Notebook on a 63-residue minibinder against a carboxymuconolactone decarboxylase family protein

The target is a carboxymuconolactone decarboxylase family protein from a Chloroflexota bacterium. The site poses a mixed chemical problem. Along its helices, small and greasy residues (A26, A29, L30, L33, L77) lie among basic ones (R22, K25, K28, K76), while a short acidic run, E72 to E74, follows H71. A binder has to cover the greasy surface and also answer charges of both signs. Every structure here is modelled, and whether a mutation helps, hurts or leaves binding alone is a computed judgement, not a measurement.

Target sequence: MPGEDRVEQGVRVTHRLWGRTRGEKAQKALETLNPRFREFVNQGFSLYTGSALDPKTRSLCTLAALIVLGHEEEVKLHVYGALNNGATQEEIEELLMQMSVYGGVPVAINAWAVARRVFAKYQRPDDLP

Starting design, the first template: DDLFSDGFDFYDYQVVKEVIREMLEENGDEETEERVMELIKRAAPYLTPEEVAELYSIVIFYD

Computed backbone of the complex, before any changes:
């Protein structure tokens, strides 16, 4: 059924976003909270496999929303994911500037500080699928 | 840490967040990660959904 296929697709997306090790930590965290919620969230991640937007573009869209919403730890995780999907630091910084127009300067500055910490330590993971 | 040895009287988001970071910095191993995940689950009824998601994001990527 599409739901089961989509759950497996979502799991693979988390591996592509963060590497197999961190992707499995995300799966374990969701399972610990609630197994049905884990399934729901993975169905949401499966949208990254659609052909209209490539994974890099989808990561930048996700990141834009998280920046404006001010979810700093999720910004950290999705900056890392965007880099793994091929976004550059320059592209992410331009996104931060763009989102200051819509989310306000203080929220963008906070997100930028988070992003800079990721950039400073970034190494592409060895365990991307 | 010392906060958690005193029980679970402190479900303030910033306090829980700092304790989780300290636990992971002190011992960044799978056993500690599991303990942190269970702590987040126990604290979750006292936190907003956004706070819970933020805490889980720390476990996934704590450096």
């Amino acid at each position: 059924m599409p739901g089961e296929d989509r759950v497996e697709q979502g799991v693979r997306v988390t591996h592509r976003l963060w590497g197999r090790t961190r992707g499995e930590k995300a799966q374990k965290a969701l399972e610990t909270l609630n197994p049905r919620f884990r399934e729901f969230v993975n169905q949401g991640f499966s949208l990254y496999t659609g052909s209209a937007l490539d994974p890099k573009t989808r990561s930048l869209c996700t990141l834009a929303a998280l920046i404006v919403l001010g979810h700093e730890e999720e910004v950290k995780l999705h900056v890392y994911g965007a880099l793994n999907n091929g976004a550059t630091q320059e592209e992410i910084e331009e996104l931060l500037m763009q989102m200051s127009v819509y989310g306000g300067v203080p929220v963008a500055i906070n997100a930028w500080a988070v992003a800079r910490r990721v950039f400073a330590k970034y190494q592409r993971p060895d365990d991307l699928p | 840490d010392d906060l958690f040895s005193d029980g679970f009287d402190f479900y303030d988001y910033q306090v829980v967040k700092e304790v989780i970071r300290e636990m992971l910095e002190e011992n960044g191993d799978e056993e500690t990660e599991e303990r942190v995940m269970e702590l987040i689950k126990r604290a979750a009824p006292y936190l907003t959904p956004e706070e819970v998601a933020e805490l889980y994001s720390i476990v996934i990527f704590y450096d």

In the modelled complex, the binder meets the site with three helices and a short C-terminal tail. From helix 1, R21 forms a salt bridge with target E73. From helix 2, E30 and E34 pair with K28 and E33 pairs with K25, while M37 and K41 lie against the stretch from K28 to T32. Helix 3 brings E50, E54, Y56, S57, I58 and I60, and F61 follows in the tail.

The first variant is I60A, near the end of helix 3. For binding to the target, I60A is predicted to be harmful. In the template, I60 rests against target R22, K25, A26 and L77, and its backbone hydrogen-bonds to R22. The model gives no dependable placement for A60, so its contacts can't be read. Alanine probably offers too little greasy surface here. The template stays.

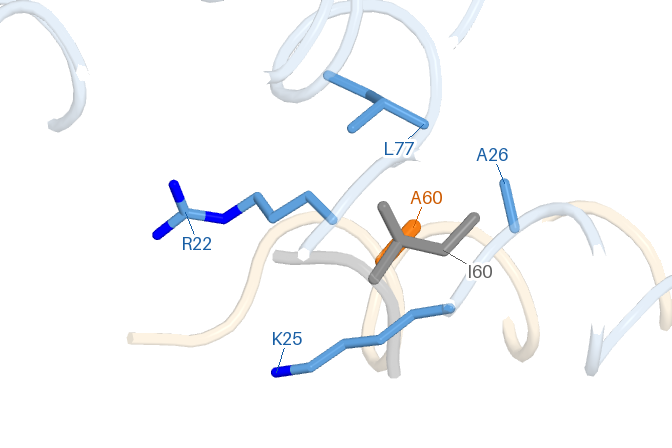
I60A laid onto the earlier design's pose, with the old side chain gray, the new one orange and target residues R22, K25, A26 and L77 blue. The close-ups each come from a single predicted structure, whose polar contacts are dashed; the text follows the consensus of the predictions, so the two can differ.

Next comes E54N, in the middle of helix 3. According to the prediction, the E54N variant binds the target worse than the template. E54 touches H71 and E73, and its side chain hydrogen-bonds to the target backbone at E72, E73 and E74, despite sitting close to the like charge of E74. The complex with N54 isn't predicted reliably. Asparagine is also polar but shorter, and it may not keep those hydrogen bonds. The mutation is dropped.

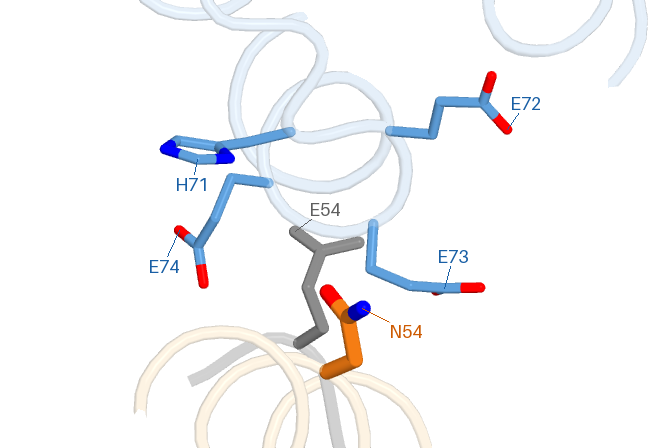
E54N with target residues H71, E72, E73 and E74.

The next variant returns to helix 3 with I60M. Summary line: I60M and predicted binding to the target. Direction: downward. The residue replaced is the same isoleucine, set against R22, K25, A26 and L77. Methionine is greasy too, so loss of greasy character can't be the reason; its longer, more flexible chain may simply fit less well. No trustworthy pose emerges to check this, and I60 is kept.

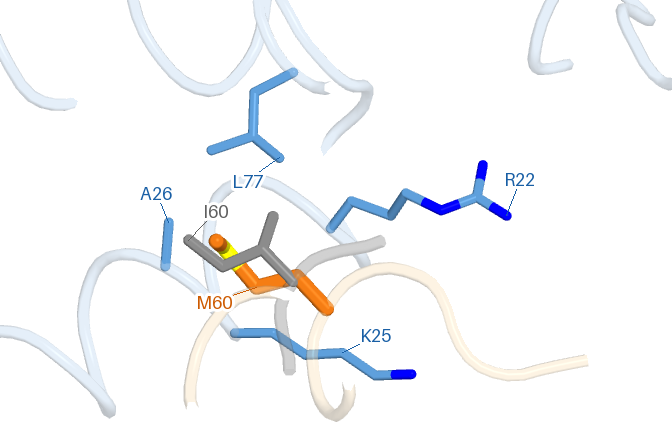
I60M with target residues R22, K25, A26 and L77.

K41Y changes a residue toward the end of helix 2. For binding to the target, K41Y is expected to be harmful. K41 lies against target T32 and its side chain hydrogen-bonds to the T32 backbone. Tyrosine can also hydrogen-bond, but it is bulky and rigid where lysine is slim and flexible, which may cost it that contact. The model is too unsure of Y41's position to say. The template is unchanged.

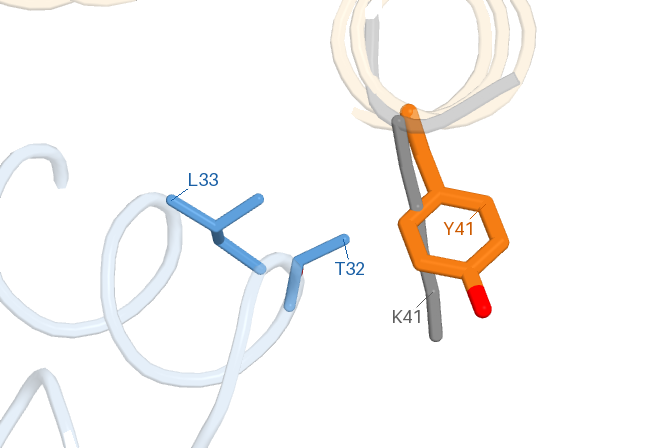
K41Y laid onto the earlier design's pose, with target residues T32 and L33.

D63N alters the last residue of the chain, in the tail beyond helix 3. According to the prediction, the D63N variant binds the target worse than the template. D63 makes only marginal contact with target K76 and K121, both basic. Asparagine is nearly the same size but carries no charge, so a lost attraction to these lysines is a plausible cause. The new contacts remain unknown, as the predicted complex is uncertain. D63 stays.

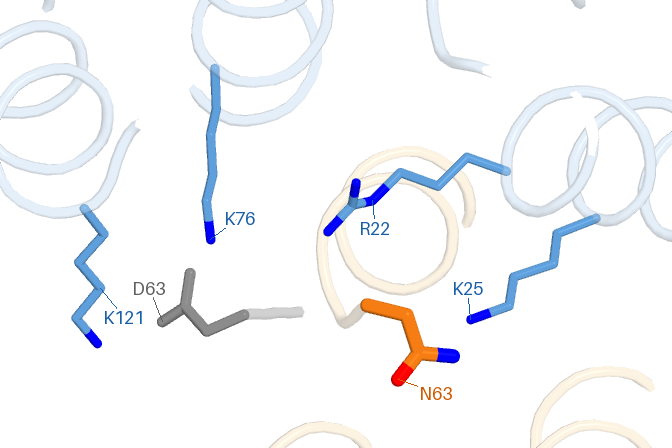
D63N laid onto the earlier design's pose, with target residues R22, K25, K76 and K121.

I58K places a basic side chain late in helix 3. Summary line: I58K and modelled binding to the target. Direction: downward. In the template, I58 rests against target E73. Lysine's positive charge might be expected to suit that glutamate, yet the variant loses ground, and its pose is too poorly defined to show why. The old contact doesn't explain the result. The mutation isn't carried forward.

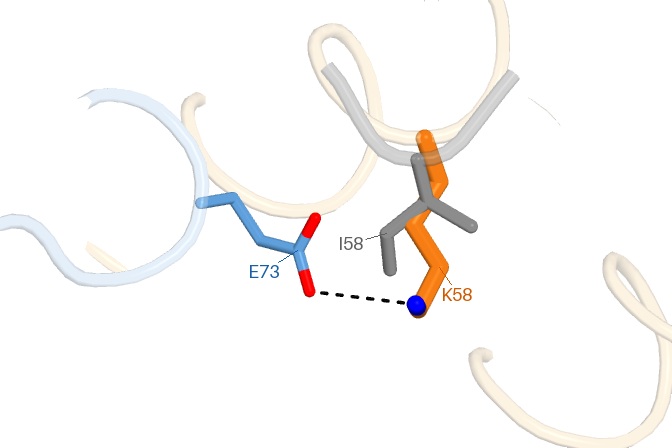
I58K with target residue E73.

With E54R, the helix 3 glutamate is replaced again, this time by a basic residue. For binding to the target, E54R is predicted to be harmful. Arginine removes the like-charge clash with E74 and could attract the acidic run, but the variant still falls behind. As with asparagine, the glutamate's hydrogen bonds to the backbone of E72, E73 and E74 are at risk, and they may matter more than the repulsion. No reliable arrangement is predicted for R54, so this stays an inference. E54 is retained.

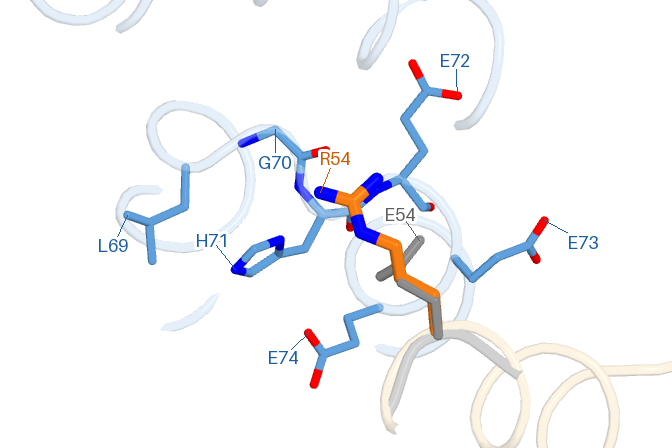
E54R laid onto the earlier design's pose, with target residues L69, G70, H71, E72, E73 and E74.

I60F puts an aromatic ring at the position already tried with alanine and methionine. According to the prediction, the I60F variant binds the target worse than the template. Phenylalanine is greasy but larger than isoleucine, and it may be too big for the space beside R22, K25, A26 and L77. The model doesn't place F60 with any confidence. Isoleucine remains.

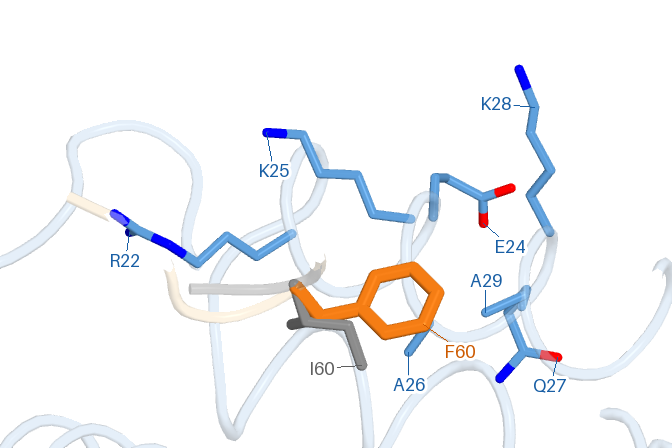
I60F laid onto the earlier design's pose, with target residues R22, E24, K25, A26, Q27, K28 and A29.

Y62E changes the tail residue between F61 and D63. Summary line: Y62E and computed binding to the target. Direction: downward. Y62 only grazes target K25 and K76. A glutamate beside two lysines looks favorable on charge alone, so the loss of the aromatic ring may count for more. The E62 complex is too uncertain to reveal any new contact, and the template stands.

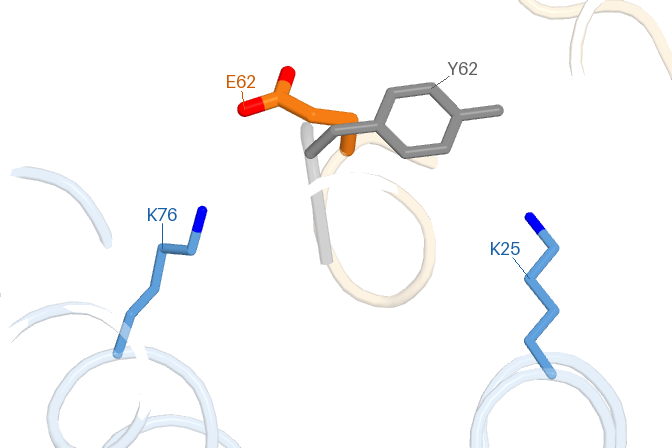
Y62E with target residues K25 and K76.

M37R puts a long basic side chain in the middle of helix 2. For binding to the target, M37R is predicted to be beneficial. M37 lies against target K28, A29 and T32, and R37 touches the same three residues. Arginine brings a positive charge close to K28, which on its own should be unfavorable, so the listed contacts don't account for the gain. R37 is carried forward, and the template now contains it.

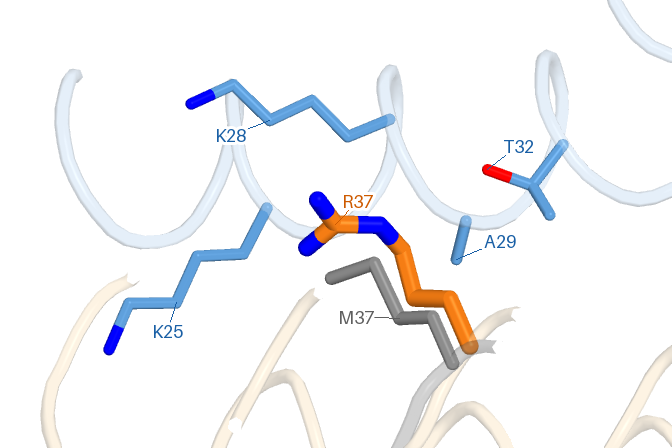
M37R with target residues K25, K28, A29 and T32.

D63M returns to the chain's last residue, now in the R37 template. According to the prediction, the D63M variant binds the target far worse than the template. In this template, D63 forms a salt bridge with target R22. Methionine can't carry the negative charge that bridge needs, which probably explains much of the loss and agrees with the earlier result for asparagine. The model finds no settled pose for M63. D63 is kept.

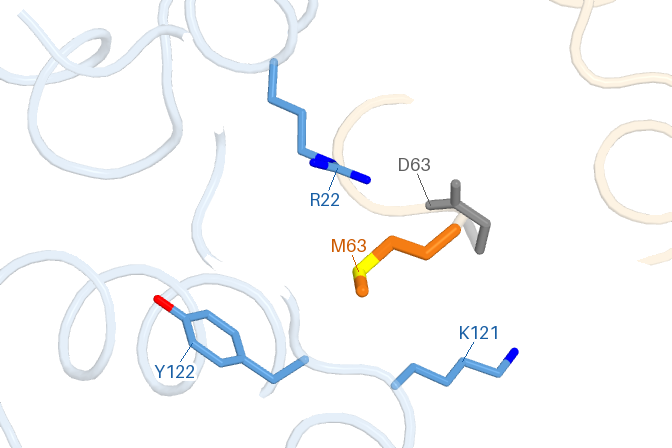
D63M with target residues R22, K121 and Y122.

Y62N tries a small polar residue at the neighboring tail position. Summary line: Y62N and predicted binding to the target. Direction: sharply downward. Y62 still makes only slight contact with K25 and K76, so so large a drop is hard to read from the contacts. Asparagine, like the glutamate tried before, lacks the aromatic ring, which may be what they share. The predicted position of N62 is unreliable. Y62 remains.

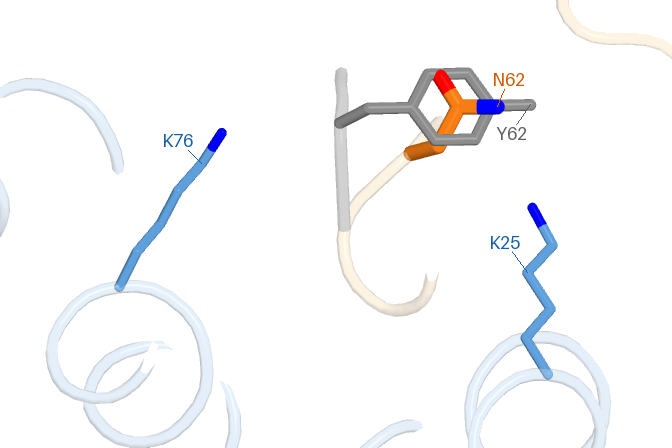
Y62N laid onto the earlier design's pose, with target residues K25 and K76.

E50S shortens a charged side chain early in helix 3. For binding to the target, E50S is predicted to be inconsequential. E50 rests against target H71, and S50 does the same. The charge and length of glutamate seem to add little at this spot. With no clear gain, the template keeps E50.

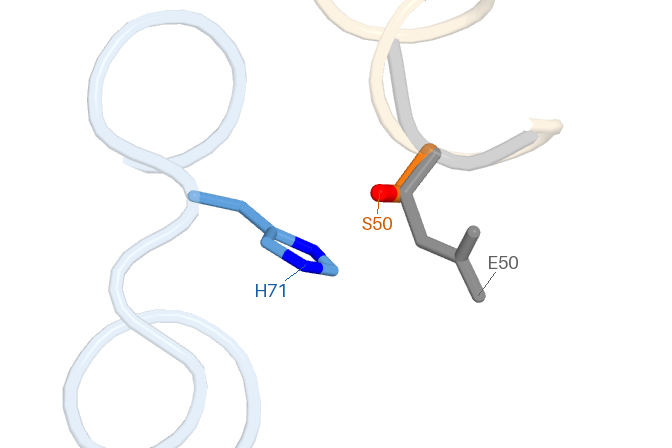
E50S with target residue H71.

S57A removes a hydroxyl group from helix 3. According to the prediction, the S57A variant binds the target no differently from the template. S57 lies against target E73 and E74, and A57 keeps both contacts. The hydroxyl makes no listed hydrogen bond to the target, so its loss probably costs little. S57 stays in the template.

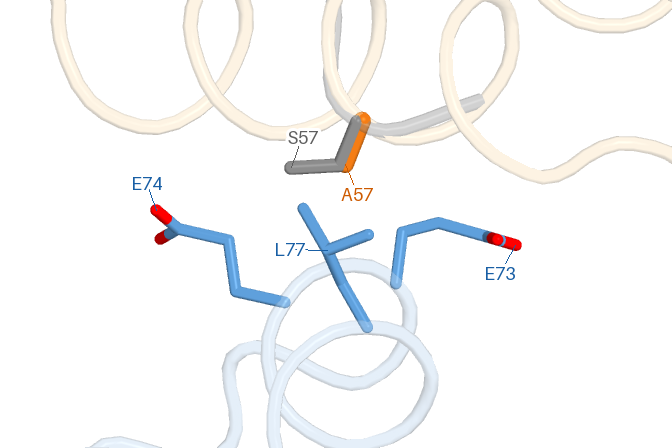
S57A with target residues E73, E74 and L77.

Y56I swaps an aromatic residue in helix 3 for a smaller, branched, greasy one. Summary line: Y56I and modelled binding to the target. Direction: strongly upward. Y56 touches target A29 and L33, while I56 keeps only A29. Nearby, K41 now reaches L33 but loses its hydrogen bond to the T32 backbone, and I60 no longer touches K25. The contact count doesn't explain so large a gain; a compact greasy side chain may simply suit small A29 better than a bulky ring. I56 joins R37 in the template.

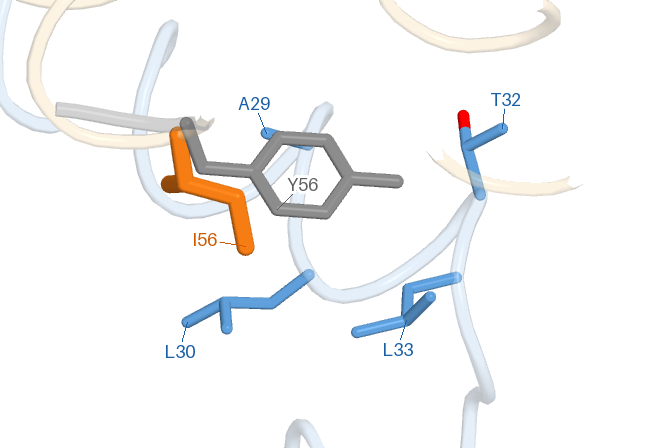
Y56I with target residues A29, L30, T32 and L33.

F61Q replaces the tail's phenylalanine with a polar residue. For binding to the target, F61Q is predicted to be harmful. F61 covers R22, K76, L77, Y80 and V118, and its backbone hydrogen-bonds to K76. Q61 gains hydrogen bonds to the side chain and backbone of E73 but keeps only K76 and L77 from the old surface. Elsewhere, Y62 gains a backbone hydrogen bond to K25, and E33 no longer rests against K25, though its salt bridge remains. The new polar contacts probably don't repay the lost greasy ones. F61 is retained.

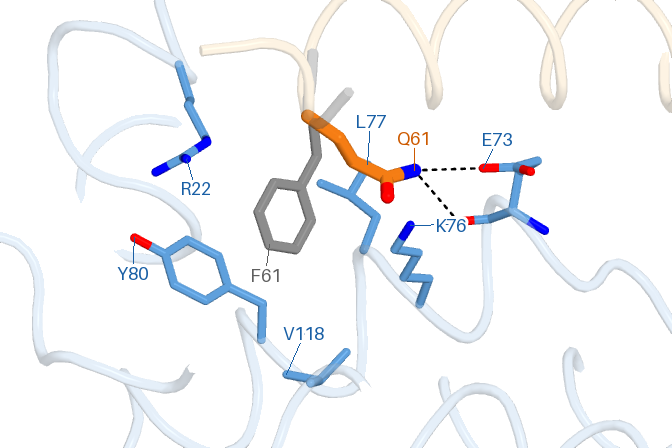
F61Q with target residues R22, E73, K76, L77, Y80 and V118.

The best design overall is therefore the template carrying M37R/Y56I, predicted to bind far better than the starting design.

Final design: DDLFSDGFDFYDYQVVKEVIREMLEENGDEETEERVRELIKRAAPYLTPEEVAELISIVIFYD

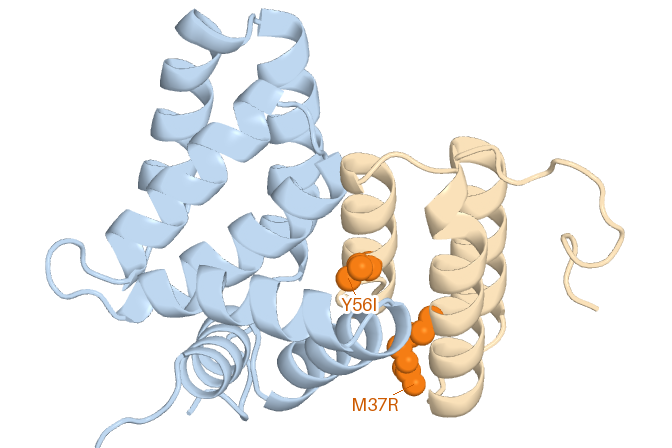
The whole final complex, with the target pale blue, the binder pale orange and the side chains that differ from the start shown as orange spheres.

For this target, the predictions favor a binder that joins a greasy end of helix 3 and tail to well-placed charges. Position 60 favors isoleucine over smaller, longer or aromatic replacements, beside R22, A26 and L77. Position 61 favors a large aromatic side chain over L77, Y80 and V118; a polar glutamine there is a poor trade. Position 56 favors compact, greasy isoleucine over tyrosine against A29.

Among the polar positions, 54 favors glutamate, whose hydrogen bonds to the backbone of E72 to E74 appear worth a nearby like charge. Position 63 favors aspartate, which can pair with R22. Position 62 favors tyrosine over glutamate or asparagine, though its slight contacts leave the reason open. Position 37 favors arginine over methionine, also without a clear cause. At 41, lysine is preferred to tyrosine, and at 58, isoleucine to lysine, each on the strength of a single variant.

Positions 50 and 57 look tolerant: serine and alanine, respectively, do about as well there. The salt bridges from K17 and R21 to E73, from E30 to K28 and from E33 to K25 fit the target's charges, but no variant tests them. The main things to avoid are giving up greasy cover at 60 and 61, removing the acids at 54 and 63, and assuming that an opposite charge near a target residue will be enough, since I58K and Y62E both fall short in the predictions.